# Minibinder design against a Bacteriovoracales DnaA N-terminal domain-containing protein

Target sequence: MGYSTKQAEDRLKRSINHRLKEILNTERDNPVLKAQHSWSIVSEQLRFILGEEVHRQWFQKAKPLVLNNKILILQTHSTFAAQWINTHYQELVENLLKSQDRNLSCFFIAPKKTTRKSHFCSK

Starting binder sequence: MSRKERLRIFGELFSEALDLLEEGEESPLEILEKVKEIFEEAGMEEDIEDFAEAFYAVYKNLKEQQ

A model of the two together, with the target as the first chain:
Amino acid sequence: MGYSTKQAEDRLKRSINHRLKEILNTERDNPVLKAQHSWSIVSEQLRFILGEEVHRQWFQKAKPLVLNNKILILQTHSTFAAQWINTHYQELVENLLKSQDRNLSCFFIAPKKTTRKSHFCSK
Amino acid sequence: MSRKERLRIFGELFSEALDLLEEGEESPLEILEKVKEIFEEAGMEEDIEDFAEAFYAVYKNLKEQQ
Repeated sequence: MGYSTKQAEDRLKRSINHRLKEILNTERDNPVLKAQHSWSIVSEQLRFILGEEVHRQWFQKAKPLVLNNKILILQTHSTFAAQWINTHYQELVENLLKSQDRNLSCFFIAPKKTTRKSHFCSK
Repeated sequence: MSRKERLRIFGELFSEALDLLEEGEESPLEILEKVKEIFEEAGMEEDIEDFAEAFYAVYKNLKEQQ
């Protein structure tokens, strides 16, 4: 039989929390280390494809943060760099990642303490 | 919603979530509850678990460095 709407919402919250606890208890892959390894390969490929100067300008200072089963998140040295790379290079980087695993994509984020519009909405 | 727009929302929200974590006023779970609401409003419910997995991995890594 069906559950009430409140009971369904409570089960969803518990399921999310249970999944998070399972992730914390499973020590198979380290997503941060996976990001570093994957990026070392892709960064070298970018250096070959784009040349040393373009690579130094945009990618040399990028820091791989995390790689799960779907997305590599990288942090750039500036807000402008994140926007430029996401606009002009994201597809290239994604294609190189897909040669490692076809399910992968990527996104470049700005460094900390930027003054940008927030999805959390200020009050 | 296009794949590119979903990716942009995911990445931008991830950056904002990291900023909140660094400010130290909210726990990772409190932040993820906010993310969940935003993803639900955006029709991105299927991305919540992937976001949470990635976010917690970064959080663990930051705590281990301290």

Every structure and every effect on binding described here was computed, and none was measured in an experiment.

## Around target V32, V66 and I109

Step 1 made two edits in the binder's third helix, N to Y at position 61 and L to E at position 62. N61 lay against target V32, while L62 had no lasting contact with the target. Predicted binding was improved, and this variant became the parent. Y61 still covered V32, and E62 formed a salt bridge with target K112. A broader nonpolar surface and a complementary charge could both have helped, but their shares were not separated.

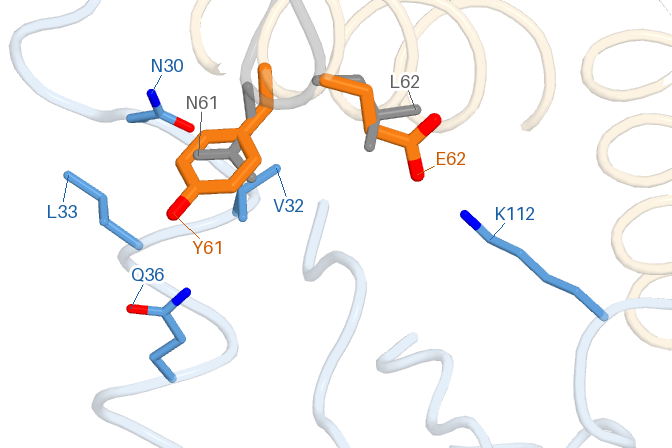
N to Y at position 61 and L to E at position 62, near target V32, Q36 and K112, with old side chains gray, new ones orange and target residues blue. Here and below, any dashes link polar atoms that lie close in one sampled model; only those that persist from model to model count as bonds in the text.

Step 2 combined F to Y at position 14, in the first helix, with E to D at position 62. F14 rested on target V66 and I73, and E62 paired with K112. The predicted effect was strongly negative, so the parent stayed. Y14 kept the same neighbors, but D62 lost the salt bridge. The shorter acid probably fell short of the lysine, and a hydroxyl may have been costly in a hydrophobic patch.

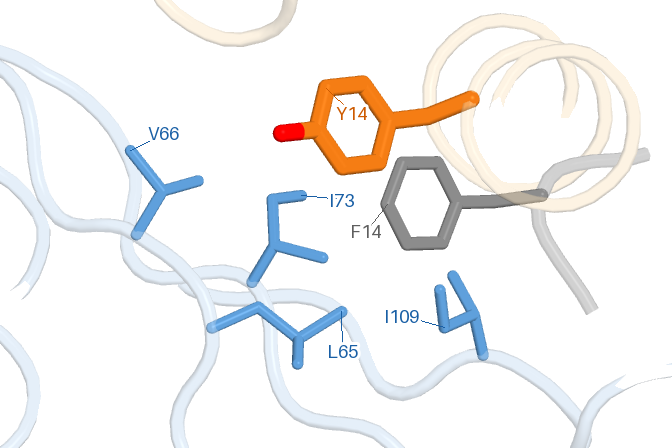
F to Y at position 14, with target L65, V66, I73 and I109.

Step 3 introduced G to V at position 11 and S to V at position 15, both in the first helix. G11 grazed target F107 and I109, and S15 sat against I109. The variant was a much poorer predicted binder and was dropped. V11 met target I73 and F107, and V15 stayed on I109, but the binder shifted. Its R3, R8 and F10 lost their contacts with target E94, F107 and I71, respectively. Despite some new polar contacts, its R6 also came near the like-charged target K70. Branched side chains may have wedged the helix out of place.

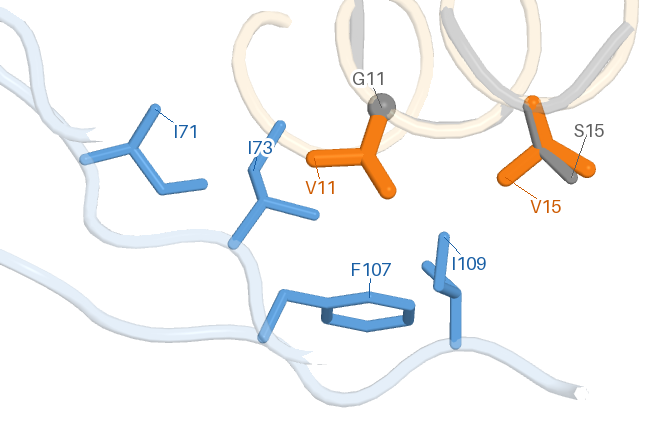
G to V at position 11 and S to V at position 15, with the old binder overlaid on the new pose beside target I73, F107 and I109.

## Along the binder's first helix

Step 4 changed D to Q at position 19, where the aspartate lay against target K113. The edit was predicted to be neutral and was not kept. Q19 hydrogen-bonded to the K113 backbone, which perhaps just compensated for removing a negative charge near a lysine.

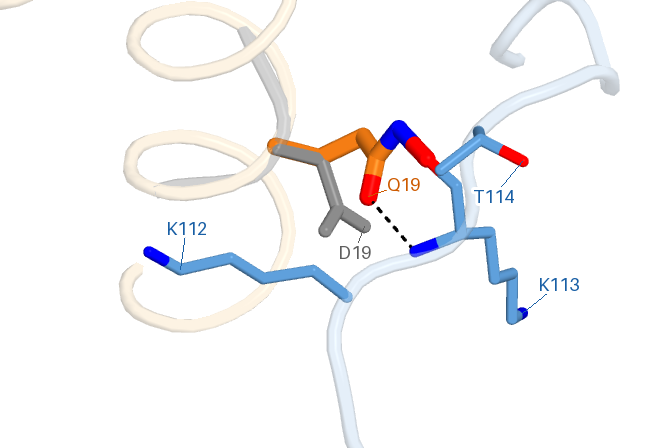
D to Q at position 19, with the old binder overlaid on the new pose beside target K112, K113 and T114.

Step 5 changed R to L at position 8, whose side chain leaned on target F107. Predicted binding was sharply reduced, and the edit was discarded. L8 still touched F107, while binder R3 now approached the like-charged target K98. Arginine's long reach and flat, charged tip may suit the aromatic ring in a way that simple hydrophobic contact cannot match.

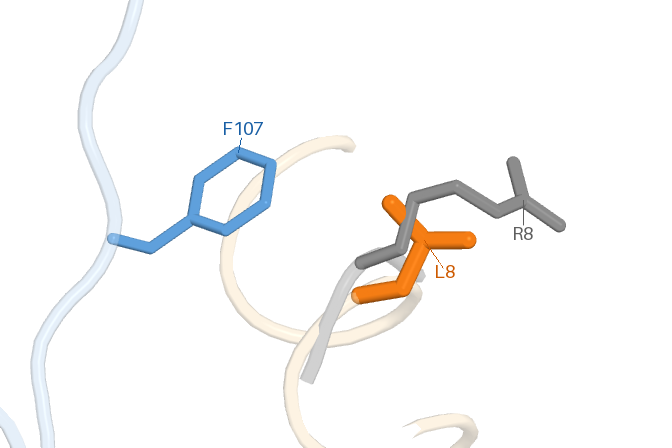
R to L at position 8, beside target F107.

Step 6 paired S to Y at position 15 with E to Q at position 22. S15 touched target I109, and E22 made a salt bridge with target K112. Together the edits were predicted to be highly deleterious, and neither was kept. The binder could not be placed reliably, so no new contacts could be read. Crowding by the ring and loss of the charge were both possible causes.

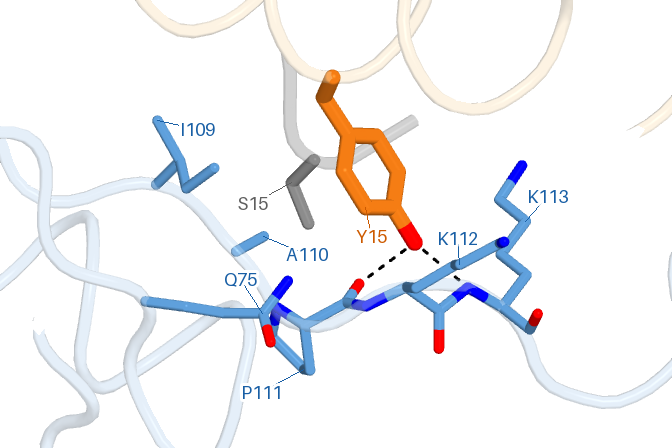
S to Y at position 15, with target Q75, I109, A110 and P111.

Step 7 made the edits R to K at position 8 and F to M at position 14. R8 contacted target F107, and F14 covered target V66 and I73. This was a far poorer predicted binder, leaving the parent in place. K8 remained on F107, but M14 left V66 and only brushed I73, although binder V58 gained contact with target L65. Methionine probably filled the patch less well, and lysine, like leucine, lacks arginine's flat tip. Either edit could have been responsible.

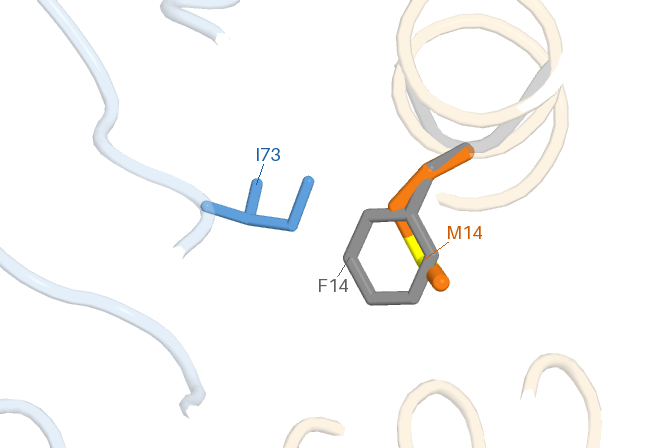
F to M at position 14, with the old binder overlaid on the new pose beside target I73.

Step 8 changed E to L at position 22, the glutamate paired with target K112. The predicted effect was negative, and E22 was retained. L22 lay along K112, and binder V58 again reached target L65. These nonpolar contacts apparently did not make up for the salt bridge.

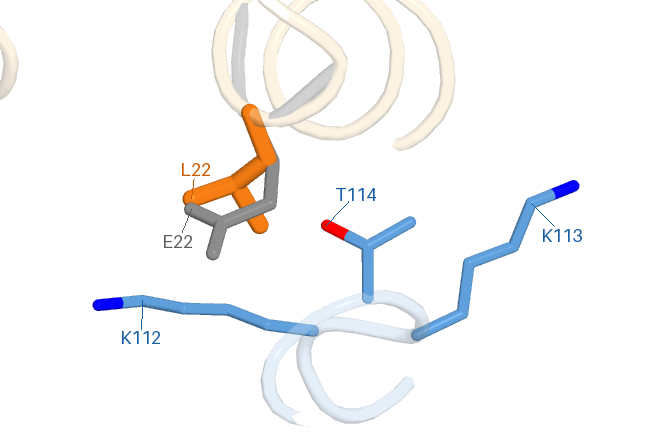
E to L at position 22, with the old binder overlaid on the new pose beside target K112, K113 and T114.

Step 9 changed K to H at position 4, near the start of the helix, where the lysine formed a salt bridge with target E91. Predicted binding was reduced, so the parent stood. H4 made only a glancing contact with target Q90. Being shorter and mostly uncharged, histidine was probably a weaker partner for this acidic spot.

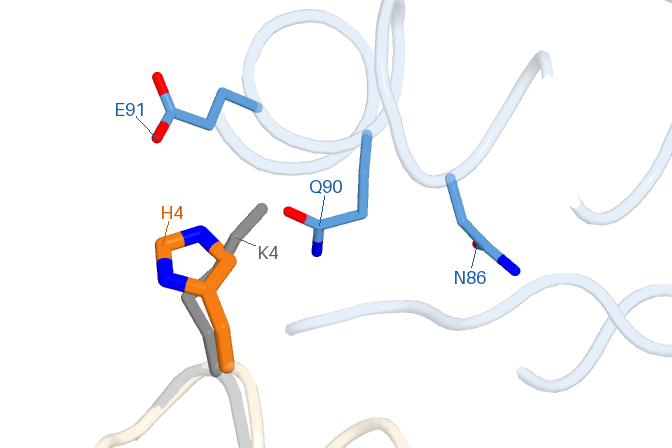
K to H at position 4, with target N86, Q90 and E91.

Step 10 changed S to W at position 15, next to target I109. The edit was predicted to be severely deleterious and was set aside. As in the variant containing Y15, no dependable binding pose emerged. This time the edit stood alone, suggesting that the site had too little room for a large ring.

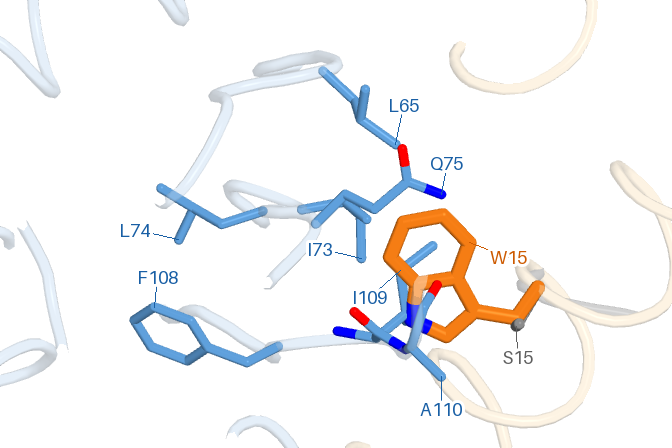
S to W at position 15, with the variant overlaid on the parent's pose near target I73, Q75, I109 and A110.

## Target V32, the A110 loop and the surface from I71 to E94

Step 11 changed Y to V at position 61, where the tyrosine covered target V32. Predicted binding fell steeply, and Y61 stayed. V61 still touched V32, so mere contact was not enough. The ring probably buried more surface than the small side chain could, and valine is also less favorable in a helix.

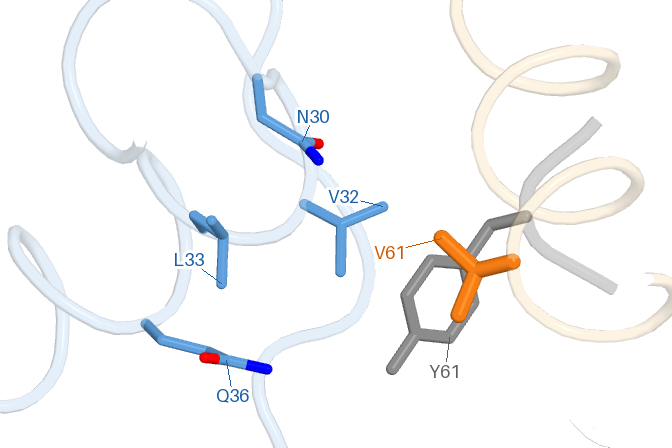
Y to V at position 61, with target N30, V32, L33 and Q36.

Step 12 changed S to Q at position 15, again replacing the serine against target I109. The predicted effect was positive, and the variant became the parent. Q15 kept I109, extended to target A110 and hydrogen-bonded to its backbone. Elsewhere, binder E53 gained a salt bridge with target R19. Glutamine is unbranched at its base and favors helices more than serine, so it may have fitted without crowding. How much the new bonds contributed was unclear.

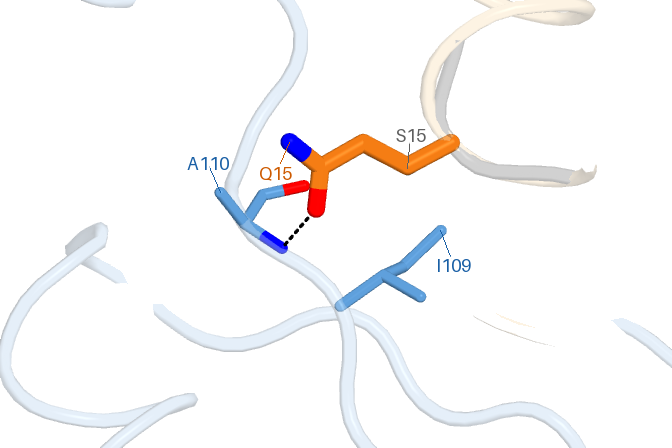
S to Q at position 15, with the old binder overlaid on the new pose beside target I109 and A110.

Step 13 changed K to R at position 4. In this parent the lysine only skimmed target E91. Predicted binding was essentially unchanged, and K4 was kept. R4 hydrogen-bonded to target Q90. Given the histidine result, a long, positive side chain seemed to matter more here than its exact partner.

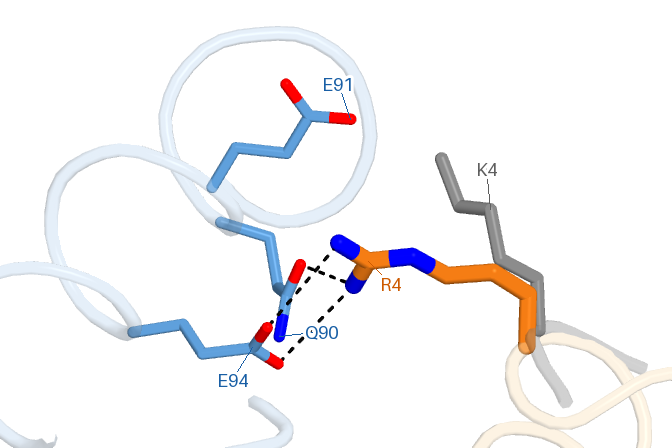
K to R at position 4, with target Q90, E91 and E94.

Step 14 combined F to A at position 10 with L to Y at position 32, in the second helix. F10 lay on target I71 and I73, and L32 on target I16. The pair had a large negative predicted effect and was rejected. The modelled complex was too uncertain to show contacts. Alanine may have left a hydrophobic gap, or tyrosine may have crowded I16.

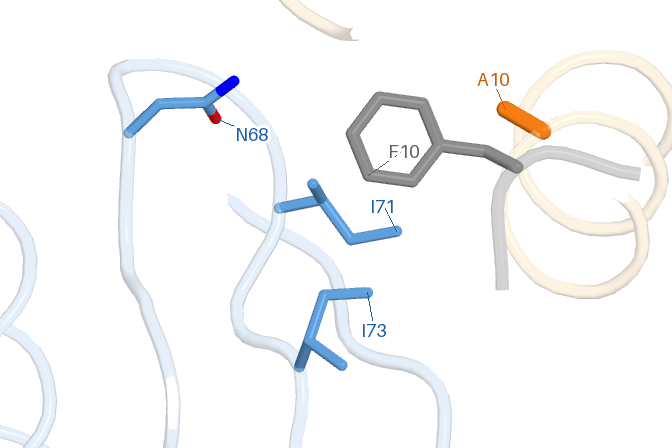
F to A at position 10, with target N68, I71 and I73.

Step 15 changed L to K at position 7, where the leucine nestled among target I71, C106 and F107. The result was a poorer predicted binder, and L7 remained. K7 kept I71 and F107, formed a salt bridge with target E94, and hydrogen-bonded to target Q90 and the C106 backbone. Binder E49 also lost some contact with target R19. The new polar bonds probably did not repay the cost of stripping water from a charge in a largely hydrophobic site.

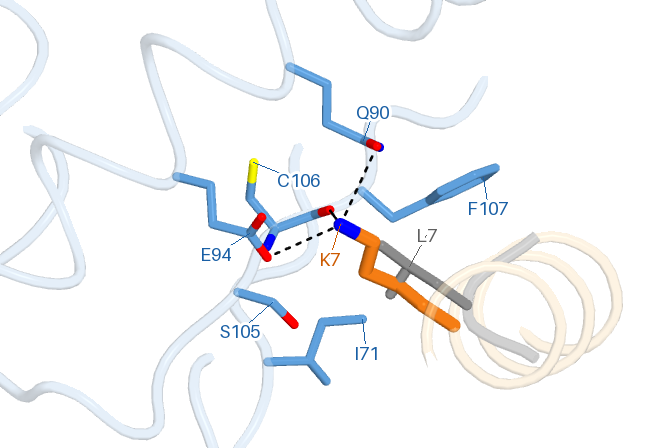
L to K at position 7, with target I71, Q90, E94, C106 and F107.

## From target V66 and A110 to the helix bearing R19

Step 16 changed A to M at position 54, in the third helix, where the alanine touched target V66. The edit was predicted to be beneficial and entered the parent. M54 spread across target V66, N68 and I71. Binder F10 lost contact with target I73, and binder E49 lost its salt bridge with target R19. The flexible, nonpolar chain probably filled enough open space to outweigh those losses.

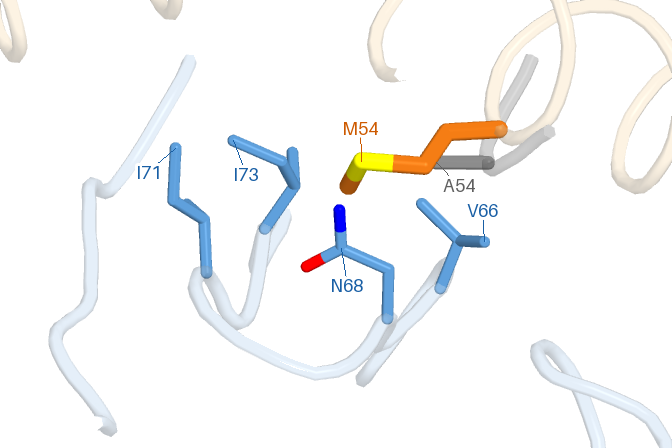
A to M at position 54, with target V66, N68, I71 and I73.

Step 17 paired Q to A at position 15 with E to R at position 37, in the second helix. Q15 touched target I109 and A110 and bonded to the A110 backbone, while E37 had no regular target partner. The predicted effect was roughly neutral, and the parent was retained. A15 touched only I109, and R37 also stayed clear of the target. Binder D50 gained a hydrogen bond to target N68, binder E22 gained contact with target K112, and binder L7 lost target C106. The A110 bond thus looked dispensable, perhaps because alanine also suits a helix, although the second edit could have masked a loss.

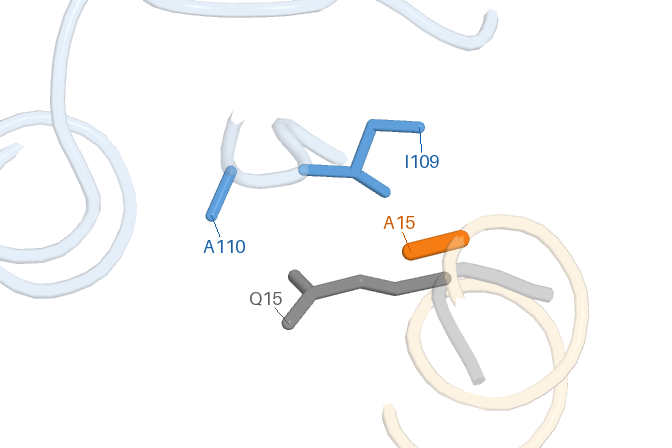
Q to A at position 15, with target I109 and A110.

Step 18 changed A to M at position 52, a third-helix residue in faint contact with target L12 and I16. Predicted binding stayed about level, and the edit was not adopted. M52 found no consistent contact with the target. Unlike at position 54, the added length apparently had no surface to settle on.

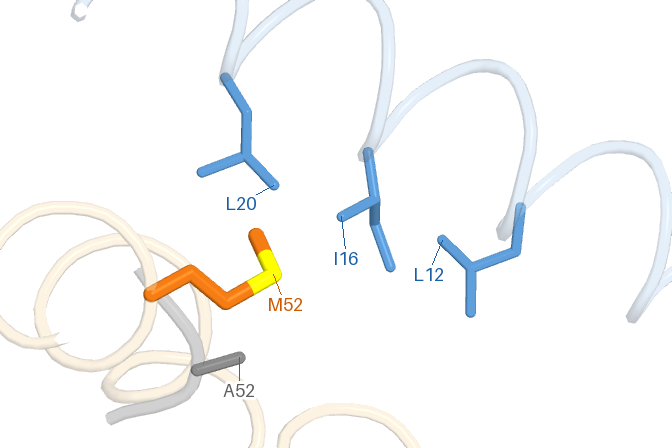
A to M at position 52, with target L12, I16 and L20.

Step 19 changed E to S at position 53, where the glutamate lay against target R19 and formed a salt bridge with it. The edit was predicted to be about neutral, and E53 stayed. S53 no longer engaged the target. The bridge may have been worth little because it was exposed to water, though the contacts alone did not explain the result.

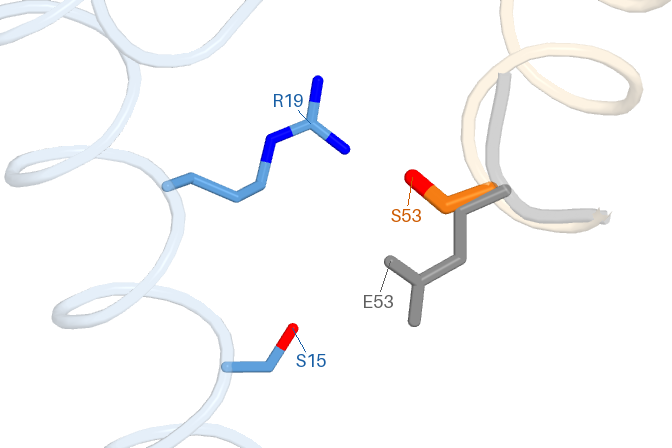
E to S at position 53, with target S15 and R19.

## The complex as a whole

The best design overall came from step 16. It carried N to Y at position 61, L to E at position 62, S to Q at position 15 and A to M at position 54. It was a far better predicted binder than the starting design, and its interface was modelled with confidence.

Final binder sequence: MSRKERLRIFGELFQEALDLLEEGEESPLEILEKVKEIFEEAGMEEDIEDFAEMFYAVYKYEKEQQ

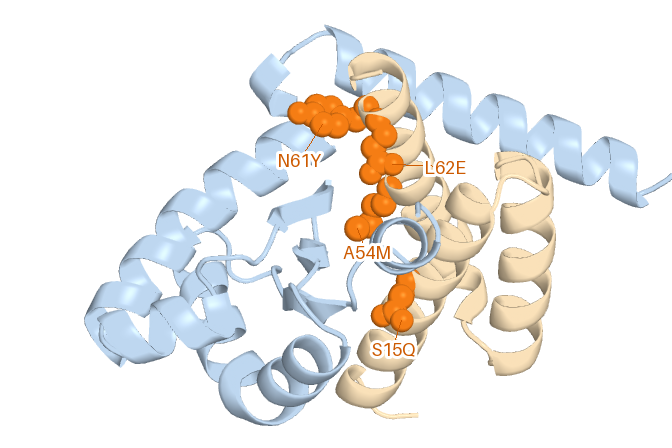
The final complex, with the target pale blue, the binder pale orange and side chains that differ from the start shown as orange spheres.

## What the predictions favored

The predictions favored nonpolar coverage of the target's strands, with binder L7 at target I71, C106 and F107, and binder M54 across target V66, N68 and I71. Binder F10 and F14 also covered this surface, though they were changed only alongside other edits. Binder R8 suited target F107 far better than leucine did. Binder Y61 was strongly preferred to valine over target V32, and in the final model it also hydrogen-bonded to target Q36.

Around the edge, the predictions favored glutamate at binder position 22, and probably at 62, facing target K112. Lysine or arginine suited binder position 4, near target Q90 and E91. Binder position 15, against target I109, did well with glutamine and apparently with alanine. Positions 19, 52 and 53 were indifferent to the edits tried.

The predictions argued against large rings at binder position 15, paired valines at 11 and 15, and removing the charge at 22. They also disfavored a charged residue in the hydrophobic site at binder position 7, even when it formed new polar bonds.